The starting design is an antibody Fv that sits against a patch of helix, strand and loop on a beta-lactamase hydrolase-like protein from Pseudovibrio. Every structure and outcome described here is a computed prediction, and none has been tested by experiment.

Target sequence: MFSNLLQKISGGGGGQLRARQLTEDYWVAGQLYPEDMEKAREQGFRSIVCNRPDDEAPNQPTYLEVSGAAEEQGLEHIYIPIGPGTDFAEAGQELIDFLAEAPRPVLAYCRSGNRSTMLWRSINM

Starting design: VH: QVQLQQSGPRLVRPSQTLSLTCAISGDSVTKSKTFWNWIRQSPSRGLEWLGYTYYDGSWKNDYAVSVKSRITVNPDTSRNQFTLQLNSVTPEDTALYYCARVAGTPQLDYWGQGTLVTVSS VL: QSALTQPASVSGSPGQSITISCTGTSSDTRKILLVSWYQQHPDKAPKVLLYYAKKRASGVSSRFSGSKSGNTASLTISGLQAEDQADYHCSSVNSKYIFVFGGGTKLTVL

In silico complex, binder last:
């Protein structure tokens, strides 16, 4: 378990992203903002997965805003929105295809991390 | 309920400045995460994005490379509008000009009615 | 994304489905996700149909659907109607909200 190591990487305090580790290479979080992309890079993440559909909440950044900041930090990214009526088999295949070449570790997000966790579990053994 | 109403002269002489105005109702030109665009259309080049202005605590612009040296897009917060100025026009600037909005998601969701501008002597 | 290629024209009969392609030249196929589609009737401003390749804009009929494969986005119009006769434009956008348009496709309903 590397939770204490992540705190040391950020230099302590409120500068560290809150993320849950599912595996060594796959983490989930709640909503991320463009300003979080620098922190994500500094904490060692190399790819971002957006699982939150645009326009779920009035103050939500769009996928394009977050991914634009991710590009500035050299992070890979993909948009796989999970919402009402989503075909999880299709979304899971998109994630499988992305993970085949994505640099690791990966940070996925939605509102709370719950949908990101469910999608990841849907493609596991 | 958002409406974009265009105005400006339809005939401009070569070497002069083309100037168009887009008045906004149902929204504010200072609305965050909102880009106020100009786009033109001609038979030979189709639709061509020209540039925008937006406000994120200060006014920002970006412009198409093809017109970057001649174009300015300015807000007018007191009148809730924005303008296009295109300097040193030639007949190749003859086109139907549109203003259009992007509000966060990457779609041009509201368009003005269009203004046909002819550049000729 | 430097250029977007659309067929110059397509045609179909009422009730059929037709598909209009929009192909980019970028090797980064994720950029095709950033395609939007616009319908333009004669003497009217364009109207957005889809963005993010497949997401329908507000109020757009489910007869309009989008797909992507490799470096190609596609617009499909099912149950073709006479009023679908129009020009159709694809566009891509980058992270700075800079738009590039395809050459447009004229749809004729026979």
């Amino acid at each position: 378990m590397f939770s204490n190591l992540l705190q040391k990487i950020s230099g302590g305090g409120g500068g560290q992203l809150r993320a849950r580790q599912l595996t060594e290479d796959y983490w989930v979080a709640g909503q991320l903002y463009p300003e979080d992309m620098e922190k994500a890079r500094e904490q060692g993440f190399r790819s971002i997965v957006c699982n939150r559909p645009d326009d779920e909440a009035p103050n939500q950044p769009t996928y394009l805003e977050v991914s634009g900041a991710a590009e500035e930090q050299g992070l890979e990214h993909i948009y796989i929105p999970i919402g009402p009526g989503t075909d999880f088999a299709e979304a899971g295949q998109e994630l499988i295809d992305f993970l085949a070449e994505a640099p690791r570790p990966v940070l996925a997000y939605c509102r709370s991390g719950n949908r990101s966790t469910m999608l990841w579990r849907s493609i596991n053994m | 309920q958002v409406q974009l109403q265009q105005s400006g002269p339809r005939l401009v002489r070569p070497s002069q400045t083309l100037s168009l105005t887009c008045a906004i109702s149902g929204d504010s030109v200072t609305k965050s995460k909102t880009f106020w665009n100009w786009i033109r259309q001609s038979p030979s080049r189709g639709l061509e994005w020209l540039g925008y202005t937006y406000y994120d605590g200060s006014w920002k612009n970006d412009y198409a490379v093809s017109v970057k040296s001649r174009i300015t897009v300015n807000p007018d917060t007191s009148r809730n509008q924005f303008t296009l100025q295109l300097n040193s026009v030639t007949p190749e600037d003859t086109a139907l000009y549109y203003c259009a909005r992007v509000a966060g998601t990457p779609q041009l969701d509201y368009w003005g009615q269009g203004t046909l501008v002819t550049v000729s002597s | 994304q430097s250029a977007l290629t659309q067929p110059a024209s397509v045609s179909g009969s009422p009730g059929q489905s037709i598909t209009i392609s929009c192909t980019g030249t970028s090797s980064d196929t994720r950029k095709i996700l950033l395609v939007s589609w616009y319908q333009q009737h004669p003497d009217k401003a364009p109207k957005v149909l889809l963005y993010y390749a497949k997401k329908r804009a507000s109020g757009v009929s489910s007869r309009f659907s989008g797909s992507k494969s490799g470096n190609t986005a596609s617009l499909t119009i099912s149950g073709l109607q006479a009023e679908d006769q129009a020009d159709y434009h694809c566009s891509s956008v980058n992270s700075k909200y800079i738009f590039v348009f395809g050459g447009g496709t004229k749809l004729t309903v026979l």

Residues are numbered sequentially along each chain, not by an antibody scheme. Heavy Pro106 and light Leu34, Tyr52 and Tyr97 gather around target Leu64, in a helix. Heavy Thr105 meets target Asp54 in a loop, and light Leu33 meets target Tyr79 on a strand. Heavy Lys33, light Arg30 and light Lys54 form salt bridges with target glutamates. Each candidate is made from, and compared with, the best design so far, called the template.

## Candidate 1: light Tyr97Arg

Light Tyr97, in CDR-L3, hydrogen-bonds to target Thr62 and rests against target Leu64. Is Tyr97Arg beneficial, detrimental or neutral?

It is predicted to be strongly detrimental. No reliable binding arrangement emerges, so the arginine's contacts are unknown. A flexible, charged chain is probably a poor substitute for a ring lying on leucine.

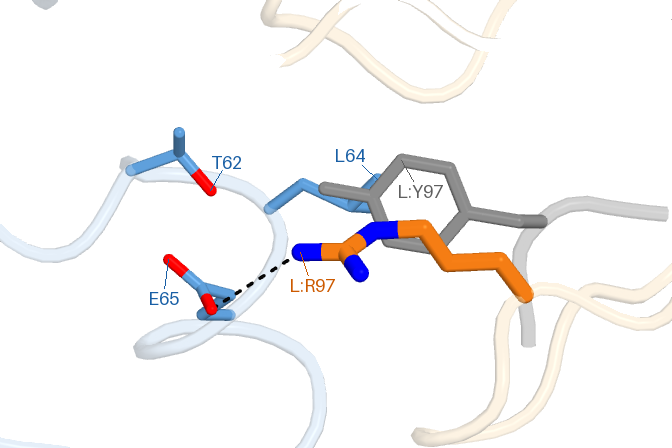
Light Tyr97Arg beside target Thr62, Leu64 and Glu65, with the old side chain gray, the new one orange and target residues blue. In every panel, a dashed line is a polar contact in that particular model; the text follows the consensus of the predictions, so the two can differ.

## Candidate 2: light Tyr52Gly

Light Tyr52, in CDR-L2, lies against target Asp54, Tyr63 and Tyr79, and hydrogen-bonds to target Asp54 and the Leu64 backbone. How does Tyr52Gly affect the bound state?

The modelled bound state is greatly destabilised, and the antibody cannot be placed with confidence. Glycine has no side chain, so it presumably gives up both the packing and the hydrogen bonds.

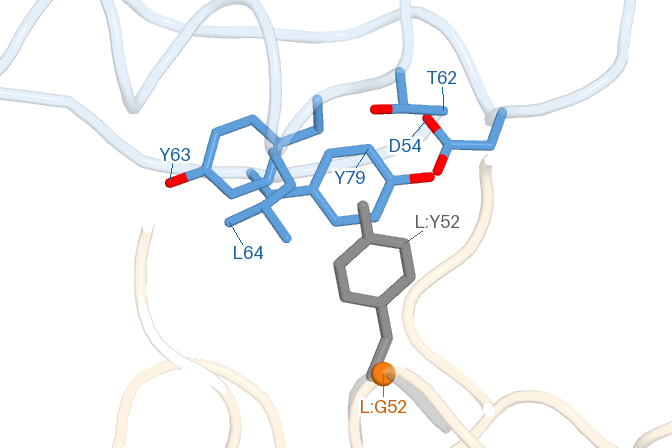
Light Tyr52Gly laid onto the template's pose, with target Asp54, Thr62, Tyr63, Leu64 and Tyr79.

## Candidate 3: light Leu34Phe

Light Leu34, in CDR-L1, touches target Leu64. What does Leu34Phe do to the strength of the complex?

It is predicted to strengthen it, and this candidate becomes the template. Phenylalanine keeps target Leu64 and also reaches target Tyr63 and Ser67, while light Lys55 gains contact with target Pro81. Extending nonpolar cover along the helix is the likely benefit.

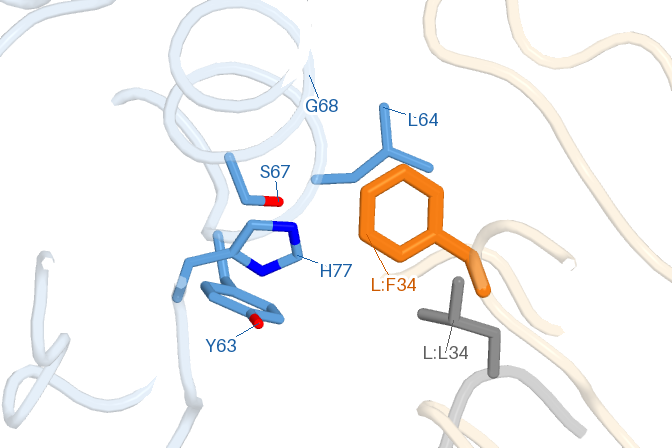
Light Leu34Phe with target Tyr63, Leu64, Ser67, Gly68 and His77.

## Candidate 4: heavy Thr105His

In this template, heavy Thr105 of CDR-H3 hydrogen-bonds to target Asp54. What is the expected binding outcome of Thr105His?

Binding is expected to be much diminished. The complex has no dependable geometry. The larger ring may be unable to fit where threonine's short reach puts a hydroxyl beside the carboxylate.

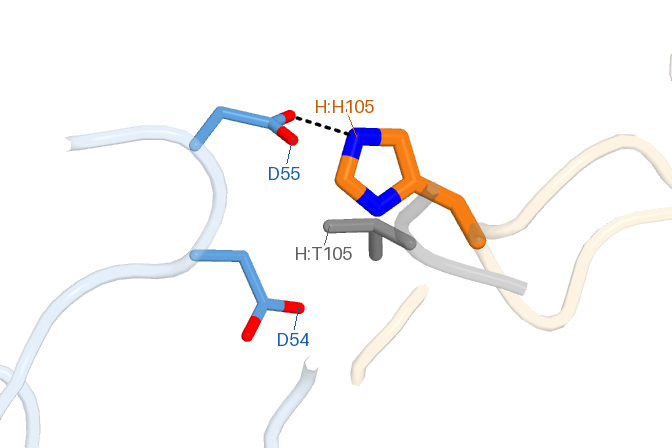
Heavy Thr105His with target Asp54 and Asp55.

## Candidate 5: light Asn94Arg

Light Asn94, in CDR-L3, only grazes target Leu64. Which label fits Asn94Arg: beneficial, detrimental or neutral?

The prediction is severely detrimental, with the antibody's position left uncertain. So faint a contact does not explain this, though arginine might disturb the loop that carries light Tyr97.

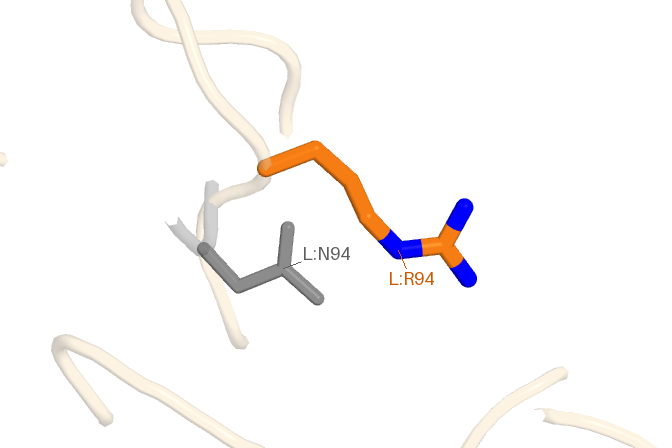
Light Asn94Arg, with no target residue close enough to draw.

## Candidate 6: light Tyr52Ala

Light Tyr52 retains its starting contacts and now also presses against target Leu64. How would you characterise the impact of Tyr52Ala on the bound state?

It is predicted to be heavily destabilised, and no trustworthy placement results. Alanine lacks glycine's unusual flexibility yet also fails, which points to the missing phenol group as the cause.

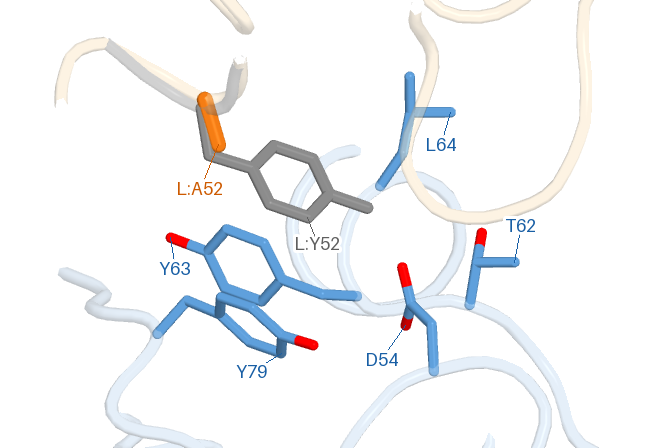
Light Tyr52Ala laid onto the template's pose, with target Asp54, Thr62, Tyr63, Leu64 and Tyr79.

## Candidate 7: light Lys31Asn

Light Lys31, in CDR-L1, forms a salt bridge with target Glu76 in the template. What does Lys31Asn do to the strength of the complex?

Nothing notable is predicted, and the template stays. Asparagine makes no lasting contact with the target. The bridge apparently adds little, as is common for charge pairs exposed to water.

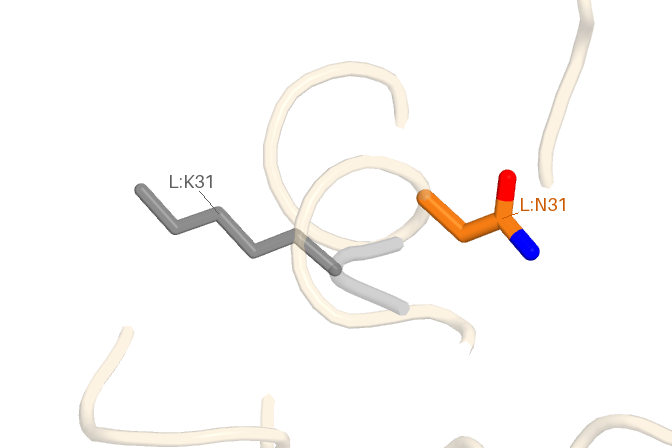
Light Lys31Asn, with the old binder laid onto the new pose and no target residue near enough to draw.

## Candidate 8: light Lys55Tyr

Light Lys55, in CDR-L2, lies against target Tyr79 and Pro81 and forms a salt bridge with target Glu94. What binding outcome would you expect from Lys55Tyr?

Greatly improved binding is predicted, and the replacement joins light Leu34Phe in the template. Tyrosine loses the salt bridge, keeps the packing and hydrogen-bonds to the backbone of target Tyr79. Light Tyr97 also gains contact with target Glu65. A rigid ring anchored to the backbone probably suits this aromatic and proline surface better than a mobile charge does.

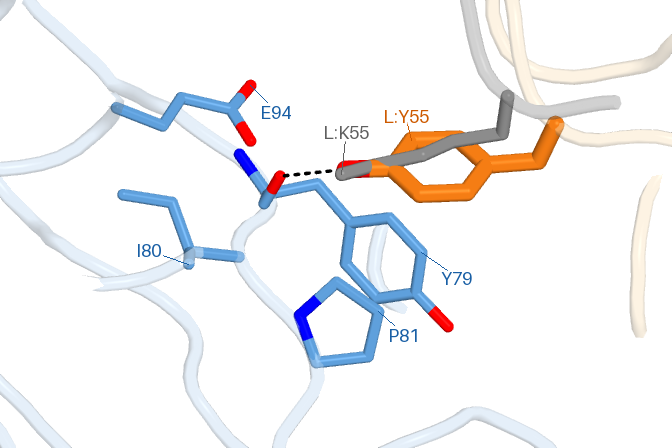
Light Lys55Tyr with target Tyr79, Ile80, Pro81 and Glu94.

## Candidate 9: light Tyr52Arg

Light Tyr52 still sits among target Tyr63, Leu64 and Tyr79, hydrogen-bonded to the acidic target Asp54. Would you call Tyr52Arg beneficial, detrimental or neutral?

It is computed to be highly detrimental. No well-defined complex appears. Arginine could in principle pair with aspartate, but it probably cannot reproduce the ring's fit among the nonpolar neighbours.

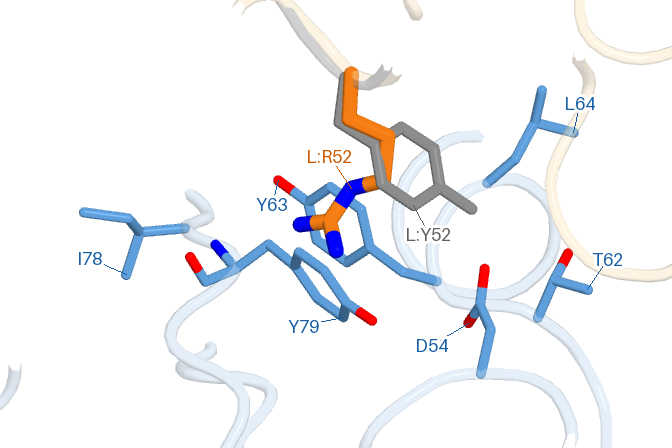
Light Tyr52Arg laid onto the template's pose, with target Asp54, Thr62, Tyr63, Leu64, Ile78 and Tyr79.

## Candidate 10: light Tyr52Met

Much of what light Tyr52 touches is hydrophobic, including target Leu64 and the rings of target Tyr63 and Tyr79. What is the impact of Tyr52Met on the bound state?

The predicted bound state is sharply destabilised, and its geometry is unresolved. Hydrophobicity alone seems insufficient, since methionine offers neither a flat ring nor a hydroxyl.

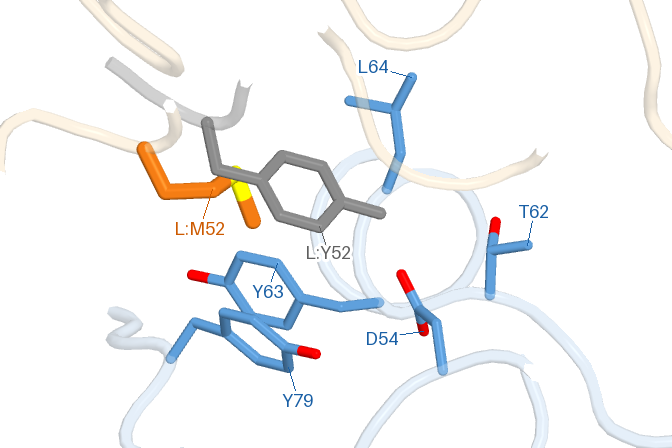
Light Tyr52Met with target Asp54, Thr62, Tyr63, Leu64 and Tyr79.

## Candidate 11: light Tyr97Asn

Light Tyr97 now rests on target Leu64 and Glu65 while hydrogen-bonding to target Thr62. What does Tyr97Asn do to the strength of the complex?

It weakens the modelled complex greatly, leaving no reliable contacts to inspect. Asparagine can form hydrogen bonds, but it is probably too short to reach the threonine and too polar to cover the leucine.

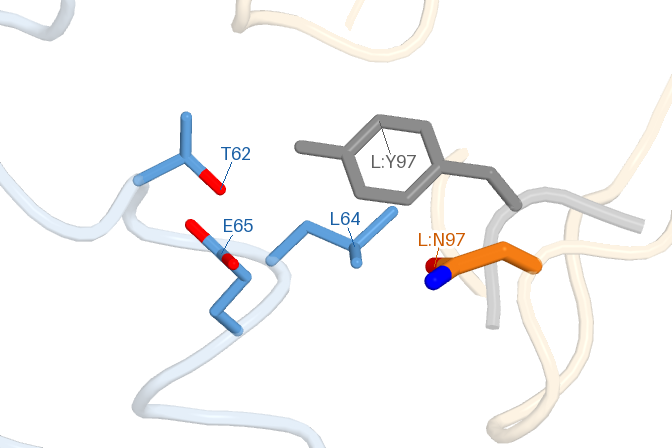
Light Tyr97Asn laid onto the template's pose, with target Thr62, Leu64 and Glu65.

## Candidate 12: light Tyr52Lys

Light Tyr52 links the target's loop at Asp54, helix at Tyr63 and Leu64, and strand at Tyr79. What is the expected binding outcome of Tyr52Lys?

Far weaker binding is expected. The antibody adopts a different pose, in which lysine touches target His77 and hydrogen-bonds to its backbone. The shift suggests that lysine cannot hold the original arrangement together.

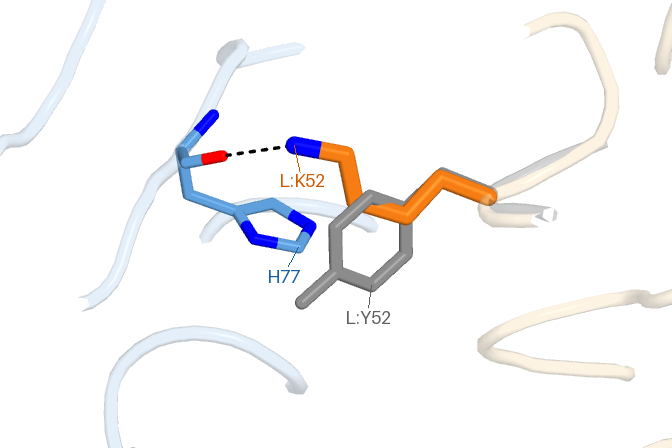
Light Tyr52Lys with target His77, the old binder laid onto the new pose.

## Candidate 13: light Phe34Ile

Light Phe34 covers target Tyr63, Leu64 and Ser67. Is Phe34Ile beneficial, detrimental or neutral?

It is predicted to be roughly neutral, so phenylalanine stays. Isoleucine touches target Tyr63 and Leu64 but not Ser67. An aromatic ring therefore seems optional, and the useful feature may be the contact with target Tyr63, which the original leucine lacks.

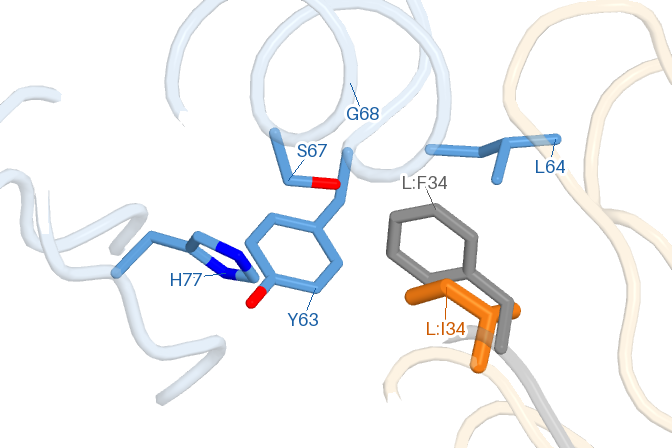
Light Phe34Ile with target Tyr63, Leu64, Ser67, Gly68 and His77.

## Candidate 14: light Tyr97Phe

Light Tyr97 combines a hydrogen bond to target Thr62 with packing against target Leu64 and Glu65. How would you characterise the effect of Tyr97Phe on the bound state?

The computed bound state is destabilised. Phenylalanine preserves the packing but loses the hydrogen bond. The setback is milder than with arginine or asparagine, suggesting that ring and hydroxyl each contribute.

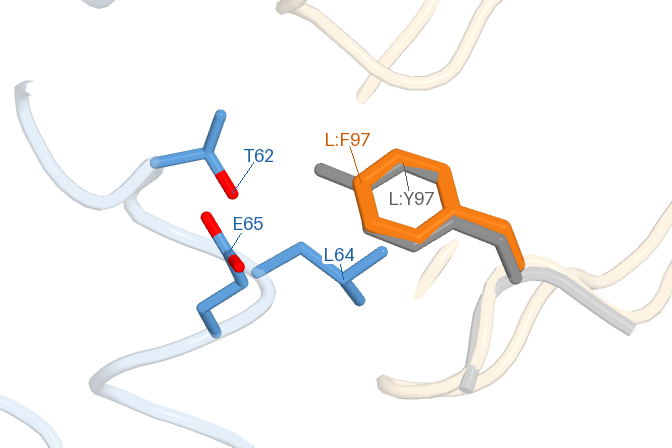
Light Tyr97Phe with target Thr62, Leu64 and Glu65.

## Candidate 15: heavy Gly104Lys

Heavy Gly104, in CDR-H3, just brushes target Asp55 and Thr62. What does Gly104Lys do to the strength of the complex?

It is predicted to weaken it. Lysine settles against target Thr62, but light Tyr97 loses its hydrogen bond to that residue and its contact with target Glu65. Light Val93 also parts from target Leu64. The added bulk appears to crowd CDR-L3 away from the target.

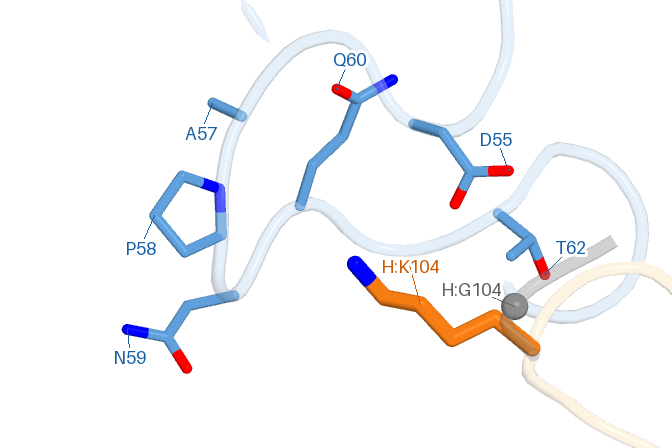
Heavy Gly104Lys with target Asp55, Ala57, Pro58, Asn59, Gln60 and Thr62.

## Candidate 16: heavy Lys33Arg

Heavy Lys33, in CDR-H1, lies along target Asn59 and Gln60 and forms a salt bridge with target Glu65. What binding outcome do you expect from Lys33Arg?

Improved binding is predicted, and this candidate becomes the template. Arginine keeps those contacts and adds a hydrogen bond to the backbone of target Gln60, while light Tyr97 gains one to target Glu65. The broad guanidinium group probably helps by engaging the acid and the backbone at once.

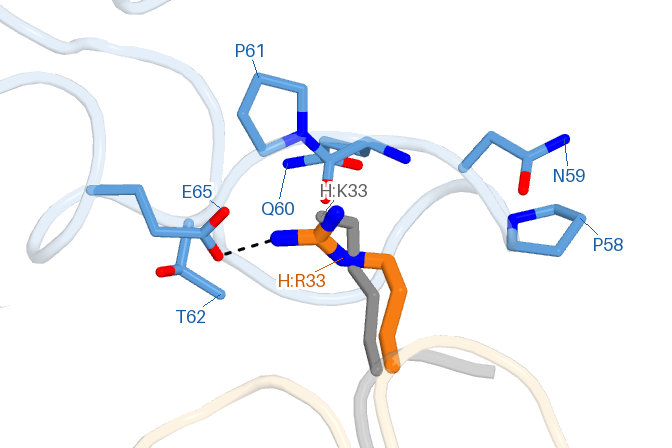
Heavy Lys33Arg with target Pro58, Asn59, Gln60, Pro61, Thr62 and Glu65.

## Candidate 17: heavy Ser32Asp

Heavy Ser32, in CDR-H1, makes glancing contact with target Pro58 and Asn59. Which label suits Ser32Asp: beneficial, detrimental or neutral?

The predicted effect is detrimental. Aspartate only skims target Asn59. Heavy Arg33 trades contact with target Asn59 for Pro61, and heavy Thr105 loses its backbone hydrogen bond to target Asp55. A negative charge may be unwelcome near this acidic surface, or may divert the neighbouring arginine.

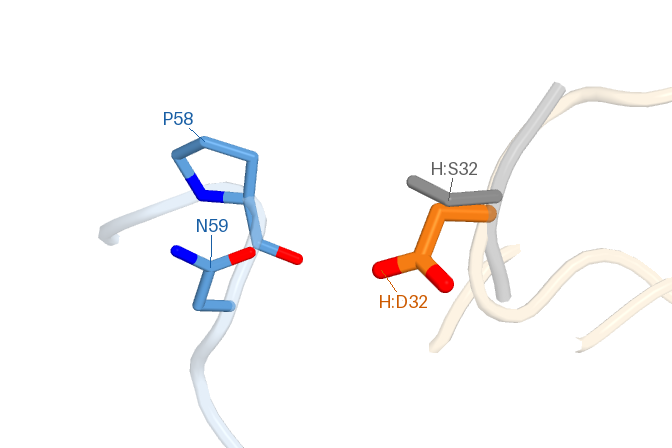
Heavy Ser32Asp with target Pro58 and Asn59.

## What the target wants

The best design overall is light Leu34Phe + light Lys55Tyr + heavy Lys33Arg. It is predicted to bind far better than the starting design, with a confidently modelled interface.

Final design: VH: QVQLQQSGPRLVRPSQTLSLTCAISGDSVTKSRTFWNWIRQSPSRGLEWLGYTYYDGSWKNDYAVSVKSRITVNPDTSRNQFTLQLNSVTPEDTALYYCARVAGTPQLDYWGQGTLVTVSS VL: QSALTQPASVSGSPGQSITISCTGTSSDTRKILFVSWYQQHPDKAPKVLLYYAKYRASGVSSRFSGSKSGNTASLTISGLQAEDQADYHCSSVNSKYIFVFGGGTKLTVL

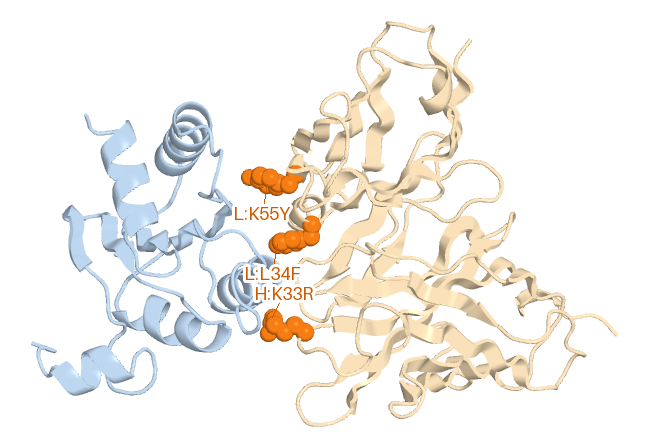
The whole final complex, with the target pale blue, the binder pale orange and side chains that differ from the start as orange spheres.

The predictions favor a binder that surrounds target Leu64 with nonpolar surface and secures it with hydrogen bonds. Tyrosines at light 52 and 97 appear to carry this interface. Light 52 tolerates none of the small, basic or flexible hydrophobic substitutes tried, and light 97 seems to need its hydroxyl as well as its ring. Light 34 is best filled by a hydrophobic side chain that reaches target Tyr63, whether phenylalanine or isoleucine.

Around this core, the predictions favor side chains that both pack and hydrogen-bond to the target's backbone: tyrosine at light 55 for target Tyr79, and arginine at heavy 33 for target Gln60. CDR-H3 fares better with its small residues, glycine at heavy 104 and threonine at heavy 105, the latter bonding to target Asp54 and Asp55.

They argue against added bulk at those CDR-H3 positions, arginine at light 94 and aspartate at heavy 32. Although the site is acidic, every newly introduced lysine or arginine in place of a neutral residue lowers predicted binding, and the salt bridges from light 31 and 55 appear dispensable. Close fit and well-placed hydrogen bonds seem to count for more here than extra positive charge.